Interviewer: The target is the cyclophilin TM1367-like domain-containing protein from Hyphomicrobiales.

Target sequence: MKLILNMAGRDTCAIEIWEDRYPAVAEALRKILPVTSIAQHGKIVGDLLYFCLPVVMPNEKPQTLTEICKERRAAKGTAGGSVCFYGPRQQICIYYGDDVSPEPFELSYCGEIIEGATEMELAAVKTWTSPGVPLTLRLA

Starting nanobody, numbered sequentially: EVQLVESGGGVVQPGGSLRLSCVASRIIVSKSVMAWYRQTPGNQRDWLATIVFDGILRYADSVKGRFTVSRDNAKNTVYLQMNSLRPEDTALYYCRDKLTGYWGQGTLVTVSS

This is the structural model for those sequences.
Amino acid sequence: MKLILNMAGRDTCAIEIWEDRYPAVAEALRKILPVTSIAQHGKIVGDLLYFCLPVVMPNEKPQTLTEICKERRAAKGTAGGSVCFYGPRQQICIYYGDDVSPEPFELSYCGEIIEGATEMELAAVKTWTSPGVPLTLRLA
Amino acid sequence: EVQLVESGGGVVQPGGSLRLSCVASRIIVSKSVMAWYRQTPGNQRDWLATIVFDGILRYADSVKGRFTVSRDNAKNTVYLQMNSLRPEDTALYYCRDKLTGYWGQGTLVTVSS
């Protein structure tokens, strides 16, 4: 399942949702896309950009953030580019770099950035200085 | 265009200290998100520390308690104070402005007995 994330009127990155492993997340997303939301920076969590979606479901195949970062570093050499769904707050969480607090929170590690990772990082870091960035998520 | 010039690298014995400097031009370090990275041959650059315009300081677990990031706004300069250096700290050290994505050229640190 390929998505386009548009931040502040600019197509910023492409995201792959691994629907074979996360069919409930993929199905929930299909029901609501295209969707508009507001990006916020996770500041004290580190290299986190998050936004809310009108999706009410528990985490699918939950893993701790520590486990997700460890798995991704082993596979890709960086924690950056992970896309997670966080059911308790109805959020997509995008971790765009390696500065990630070791948190006990469980998330659905449901996808990754496949194109525009550098553009996404630049756009995400700017949300520290300019919070509340409008975004749109749509099927590619 | 943004320029970042690192300096202060050199050869030091285990347990020693070094202070790296990153002088910036065409950006204001006190209004940016500045970070330090290091790279060993054949590996990706590893994030070490971040200093944010609002005063937040963040550190990788591998350097927490040994390294300190700071800045001097009058000199438009970011520092990395490295204490209790170990042979595994041997690397090319880079400064980065995260808001623009620009990298410095790097400064070499060698820790050997």
């Amino acid at each position: 399942m390929k998505l386009i994330l548009n931040m502040a009127g600019r197509d910023t990155c492409a995201i792959e949702i691994w629907e074979d492993r996360y069919p409930a997340v993929a199905e929930a997303l299909r029901k609501i896309l295209p969707v508009t939301s507001i990006a916020q920076h996770g500041k004290i969590v580190g290299d986190l950009l998050y936004f809310c979606l009108p999706v009410v479901m528990p985490n699918e195949k939950p893993q701790t953030l520590t486990e997700i970062c460890k798995e991704r570093r082993a596979a890709k050499g960086t924690a950056g580019g992970s896309v997670c769904f966080y059911g308790p707050r109805q959020q997509i969480c995008i971790y765009y770099g390696d500065d990630v607090s070791p948190e006990p929170f469980e998330l659905s590690y449901c996808g990754e950035i496949i194109e525009g990772a550098t553009e996404m990082e630049l756009a995400a870091v700017k949300t520290w200085t300019s919070p509340g960035v409008p975004l749109t998520l749509r099927l590619a | 265009e943004v320029q970042l010039v690192e300096s202060g690298g050199g050869v030091v014995q285990p347990g020693g200290s070094l202070r790296l400097s990153c002088v910036a031009s065409r950006i204001i370090v006190s209004k940016s998100v500045m970070a330090w990275y290091r790279q060993t041959p054949g590996n990706q650059r590893d994030w070490l520390a971040t200093i944010v315009f609002d005063g937040i300081l963040r550190y990788a677990d591998s350097v927490k308690g040994r390294f300190t990031v700071s800045r001097d706004n009058a000199k438009n300069t970011v520092y990395l104070q490295m204490n209790s250096l170990r042979p595994e700290d041997t690397a090319l050290y880079y400064c980065r402005d995260k808001l623009t994505g620009y990298w410095g050229q790097g400064t070499l640190v060698t820790v050997s007995s």

Designer: All structures and binding effects here are model predictions, so experiments might show something different.

Interviewer: In the first trial, does F53Y gain or lose predicted affinity?

Designer: It loses affinity. The binder's F53, in CDR2, rests against target W128 and T129. Tyrosine keeps both contacts and adds a hydrogen bond to target K43, so the contacts don't explain the loss.

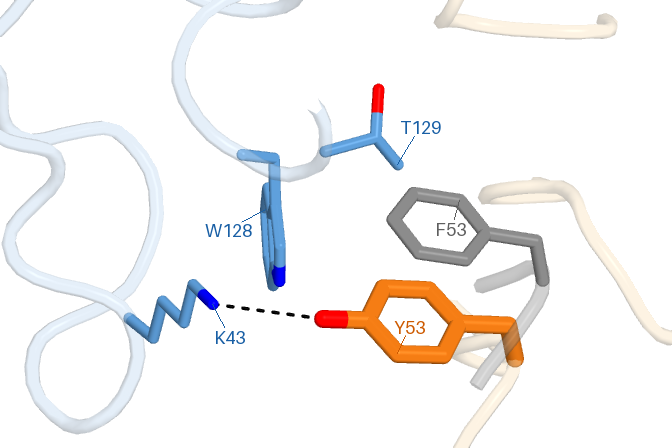
F53Y near target K43, W128 and T129, with the old side chain gray, the new one orange and target residues blue. In every panel, a dashed line is a polar contact in that particular model; the text counts only contacts that most of the models share.

Interviewer: Would F53N+I56L disrupt binding?

Designer: No, it enhances predicted binding and becomes the running best. The smaller, polar N53 keeps target T129 but leaves W128, which binder R58 now touches. Also in CDR2, position 56 goes from grazing target I44 to grazing K43 and W128. The loop may fit better around that tryptophan, though neither substitution can be credited alone.

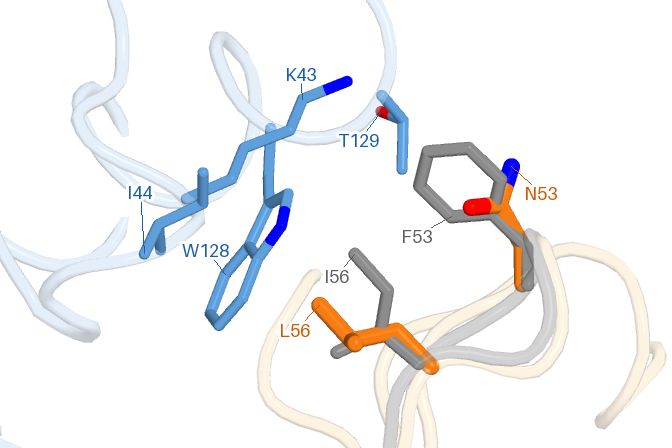
F53N+I56L with target K43, I44, W128 and T129.

Interviewer: Is R58Y+R96Y a gain-of-affinity pair?

Designer: No, predicted affinity falls sharply, with no reliable pose. Binder R58, in CDR2, forms a salt bridge with target D99 and hydrogen bonds to S101 and the backbone of I44 and V45. Binder R96, in CDR3, pairs with target E121. Tyrosines cannot replace those positive charges, which probably matters, but the two effects aren't separable here.

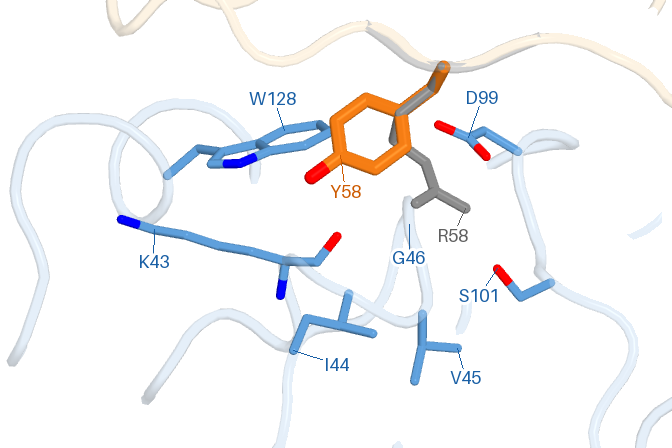
R58Y laid onto the earlier pose, with target K43, I44, V45, G46, D99, S101 and W128.

Interviewer: Tell me if L99Y compromises binding.

Designer: Yes, predicted binding is badly compromised. Binder L99, in CDR3, lies against V125 and K126 on a target helix. Tyrosine touches the same pair, and binder L56 settles onto target W128. The ring may be too bulky here, but the contacts show no clear cause.

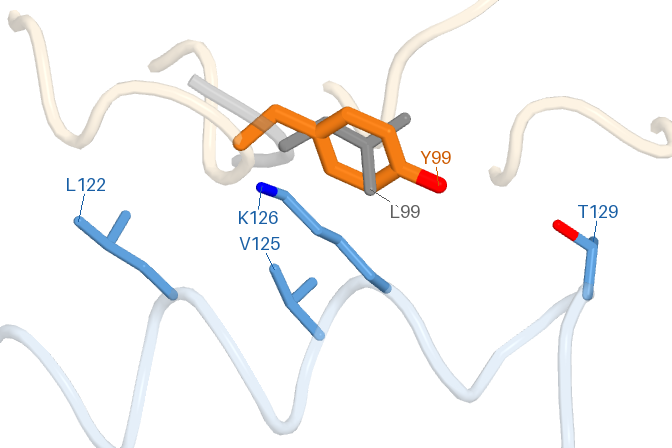
L99Y with target L122, V125, K126 and T129.

Interviewer: Does K31T+V52S+G55D retain, exceed or fall short of the running best's binding?

Designer: It exceeds it in the predictions, and all three are carried forward. In CDR1, K31 has no steady contact and T31 only brushes target T129. In CDR2, S52 stays against target W128 as valine did, and position 55 makes no lasting contact either way. Nearby, binder D54 gains a salt bridge with target K43, and binder L56 nestles against K43 and W128, while binder R58 leaves W128. The benefit may therefore come indirectly, through the loop's neighbors.

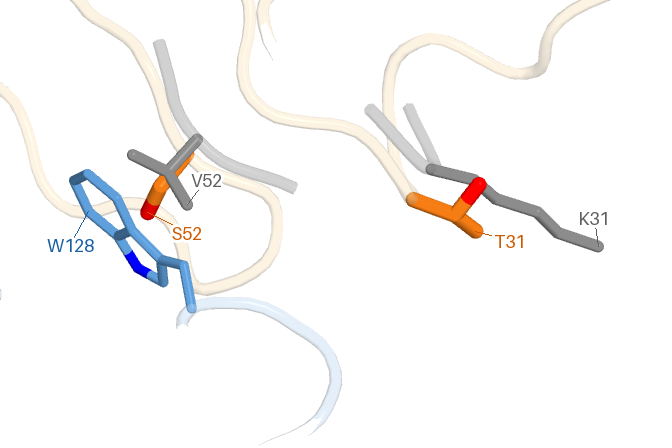
V52S and K31T with target W128.

Interviewer: Does D54T+G101D gain or lose affinity?

Designer: It loses a great deal of predicted affinity. Binder D54 has the salt bridge to target K43 and a hydrogen bond to W128; neutral threonine holds neither. In CDR3, D101 presses against target L122, which glycine only skims, putting a charge beside a hydrophobic side chain. Binder T50 gains a hydrogen bond to target D99, but contacts with target V125, K126 and W128 thin out. Either substitution could be responsible.

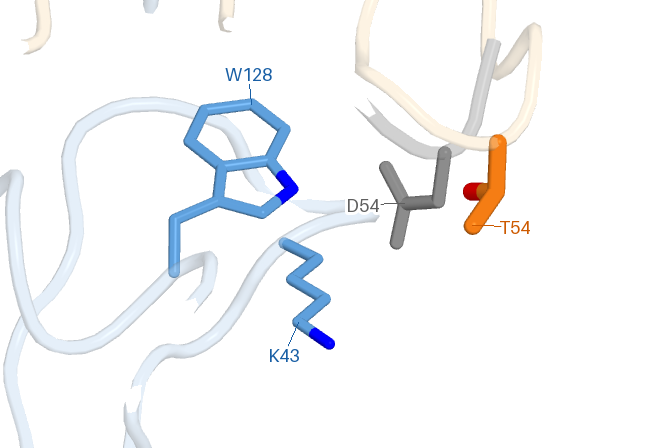
D54T with target K43 and W128.

Interviewer: Would S52R disrupt binding?

Designer: Yes, predicted binding weakens. Binder S52 sits against target W128, whereas arginine reaches to I44 and the pose shifts. New contacts form with target D99 and S101, but binder V33 loses target V125, N53 loses T129, and D54 loses its K43 salt bridge. The long side chain apparently doesn't fit the original arrangement.

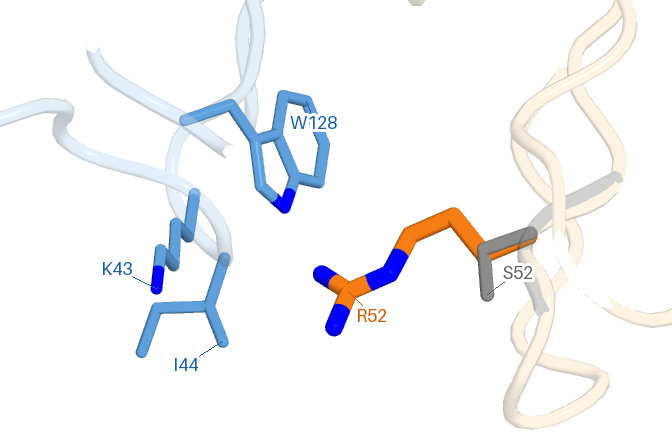
S52R, with the old binder laid onto the new pose, near target K43, I44 and W128.

Interviewer: Is K98R a gain-of-affinity substitution?

Designer: Yes, predicted affinity improves, making this the running best. Binder K98, in CDR3, pairs with target D47 and leans on V125. Arginine keeps both and adds a salt bridge to target E121, probably because its broad guanidinium group can serve two acids at once. Binder T50 also comes against target W128.

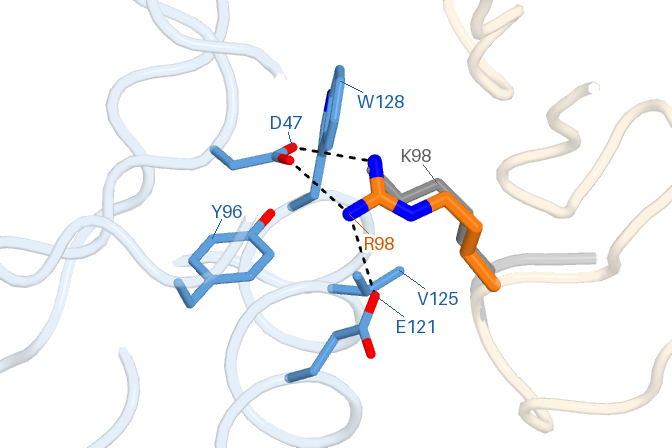
K98R with target D47, Y96, E121, V125 and W128.

Interviewer: Tell me if S52Q compromises binding.

Designer: Yes, severely, according to the prediction. Glutamine keeps serine's contact with target W128 and extends to T129, but binder N53 and L99 both lose T129, and the salt bridge from binder D54 to target K43 breaks. As with arginine, a longer side chain seems to displace its neighbors.

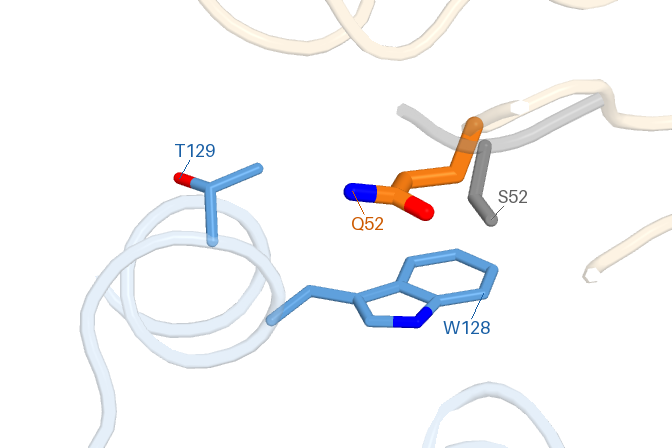
S52Q with target W128 and T129.

Interviewer: Does R58W retain, exceed or fall short of the running best's binding?

Designer: It falls far short in the prediction, and no dependable pose emerges. This isolates binder R58. Tryptophan has no charge for target D99 and only one side-chain hydrogen bond donor, so it presumably cannot reproduce the network with target I44, V45 and S101.

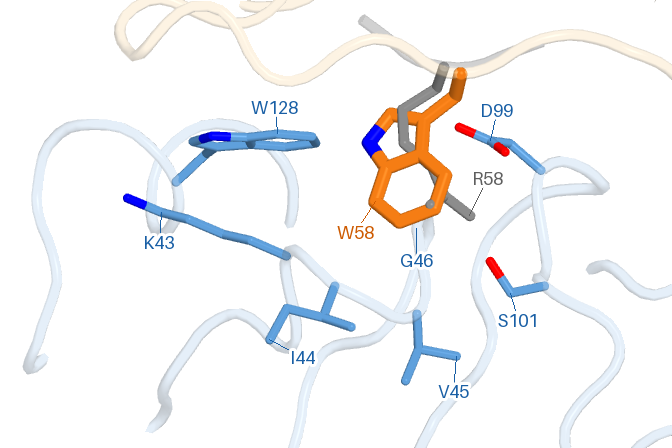
R58W near target K43, I44, V45, G46, D99, S101 and W128.

Interviewer: Does L99A gain or lose affinity?

Designer: Neither; predicted affinity is about the same, and leucine stays. Binder L99 now touches target V125, K126 and T129, while alanine only grazes L122 and V125. Binder L56 also loses target W128. The leucine's contacts seem to contribute little, and this position tolerates shrinking better than it does tyrosine.

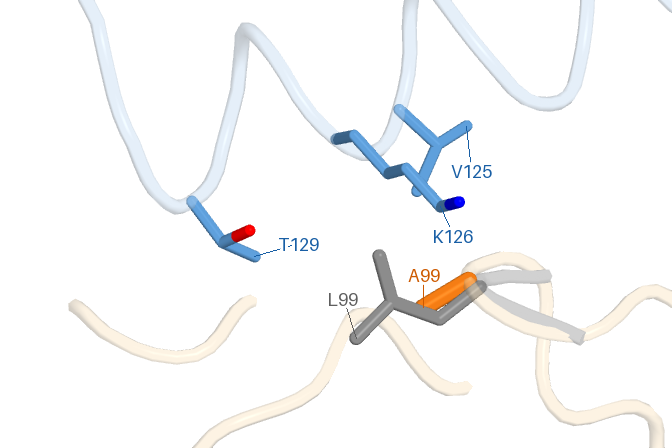
L99A with target V125, K126 and T129.

Interviewer: Would V33F+L56F+L99W disrupt binding?

Designer: Yes, predicted binding is heavily disrupted. In CDR1, F33 keeps valine's contacts with target V125 and W128. Binder F56 keeps W128 but trades target K43 for I44. Binder W99 gives up target V125 and T129, staying on K126 and adding a backbone hydrogen bond to it. Binder T50 loses W128. Three larger rings may overcrowd the interface, though none can be singled out.

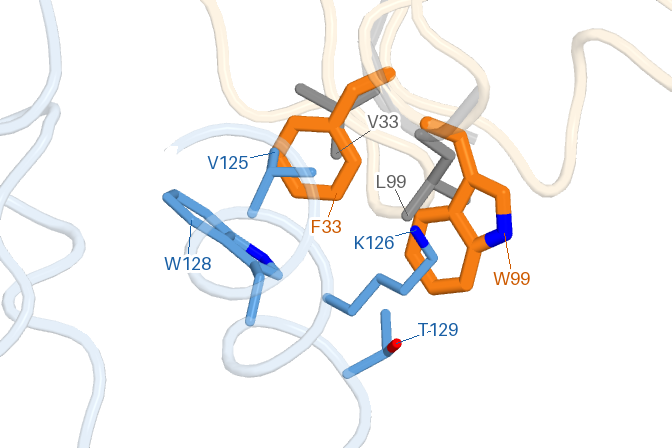
L99W and V33F with target V125, K126, W128 and T129.

Interviewer: Is L56Y+R96I+L99M a gain-of-affinity combination?

Designer: No, it greatly reduces predicted affinity. Binder Y56 adds target I44 to leucine's K43 and W128 contacts, while binder M99 retains only target T129. Binder I96 loses arginine's salt bridge to target E121 and finds no other partner. That lost charge is a plausible cause, but it isn't isolated.

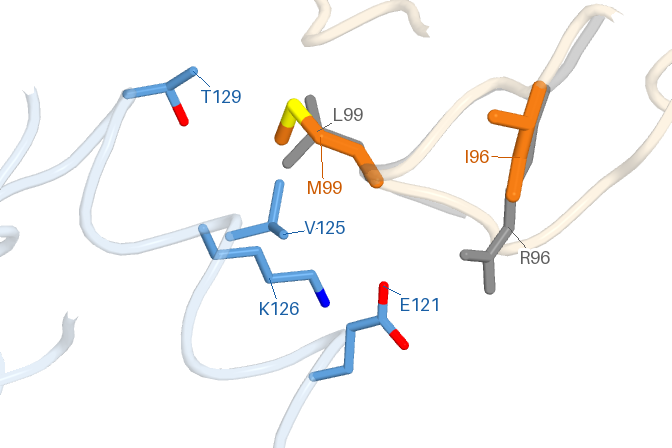
L99M and R96I with target E121, V125, K126 and T129.

Interviewer: Tell me if V33K compromises binding.

Designer: Yes, predicted binding is compromised. Lysine keeps valine's contacts with target V125 and W128, adding a salt bridge to target D47 and a hydrogen bond to target Y96. However, binder T50 loses target W128, N53 loses T129, and L56 loses K43. Those losses, and perhaps the cost of burying a charge, seem to outweigh the new bonds.

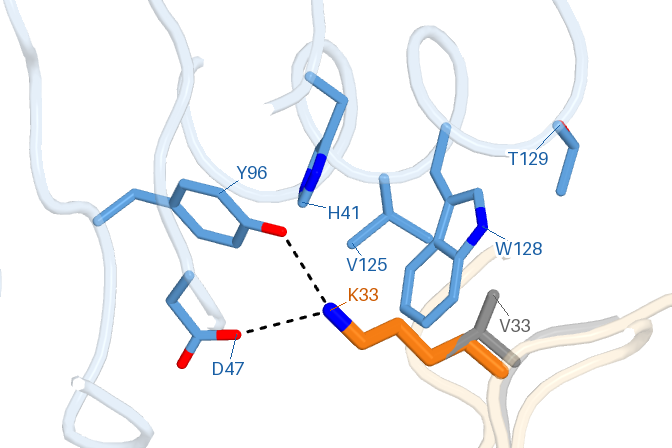
V33K with target H41, D47, Y96, V125, W128 and T129.

Interviewer: Does T100R retain, exceed or fall short of the running best's binding?

Designer: It roughly retains it in the prediction, and threonine stays. Either residue at this CDR3 position only skims target L122, so the added charge appears to have no partner.

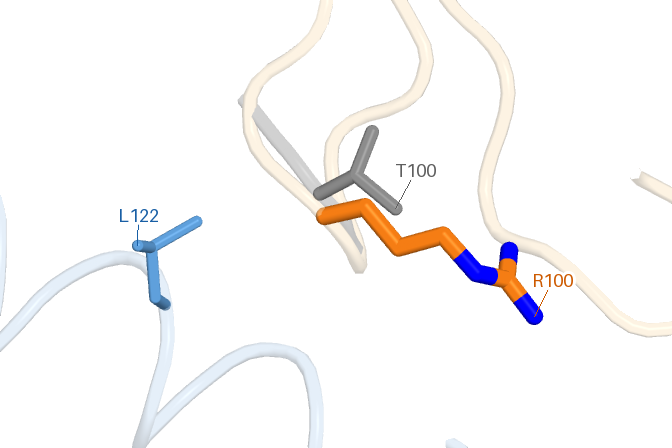
T100R with target L122.

Interviewer: Does L56M+R98L+G101I gain or lose affinity?

Designer: It loses predicted affinity by a wide margin, leaving no trustworthy pose. Leucine cannot make binder R98's salt bridges to target D47 and E121, a likely cause. But methionine also replaces binder L56 against target K43 and W128, and isoleucine adds bulk where binder G101 brushes target L122, so either could contribute.

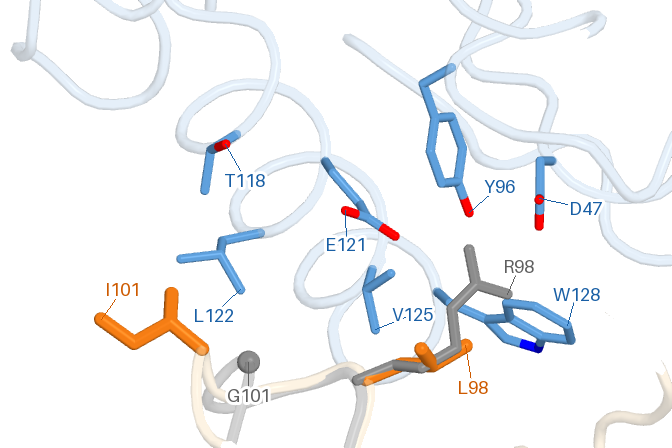
R98L and G101I laid onto the earlier pose, with target D47, Y96, T118, E121, L122, V125 and W128.

Interviewer: Which design is best overall?

Designer: The one carrying K31T+V52S+F53N+G55D+I56L+K98R. It has a confidently modelled interface and far better predicted binding than the start.

Final sequence: EVQLVESGGGVVQPGGSLRLSCVASRIIVSTSVMAWYRQTPGNQRDWLATISNDDLLRYADSVKGRFTVSRDNAKNTVYLQMNSLRPEDTALYYCRDRLTGYWGQGTLVTVSS

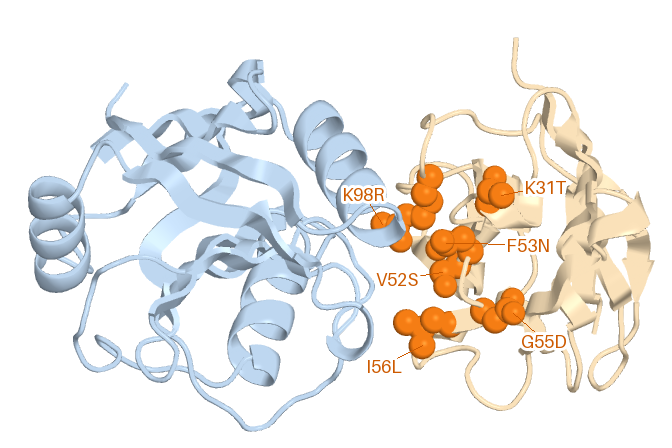
The final complex, with the target pale blue, the binder pale orange and side chains that differ from the start as orange spheres.

Interviewer: What does this target want from a binder?

Designer: The predictions favor well-placed charges around a compact hydrophobic contact. Binder R58 serves target D99, S101 and the I44 and V45 backbone, and binder R98 bridges target D47 and E121. Binder R96 against target E121 and binder D54 against target K43 also look worth keeping, though each is replaced only in combinations.

Target V125 and W128 appear to suit modest side chains: binder V33 touches both, while T50, S52 and L56 surround W128. Binder N53 meets target T129, and framework W47 rests on target D98 and D99. Binder position 99 accepts leucine or alanine, and position 100 threonine or arginine.

The predictions disfavor removing the interface arginines, long side chains at binder position 52, lysine at 33, and tyrosine at 53 or 99. An extra hydrogen bond or salt bridge is no guarantee of better predicted binding, especially when neighboring contacts are lost to make it.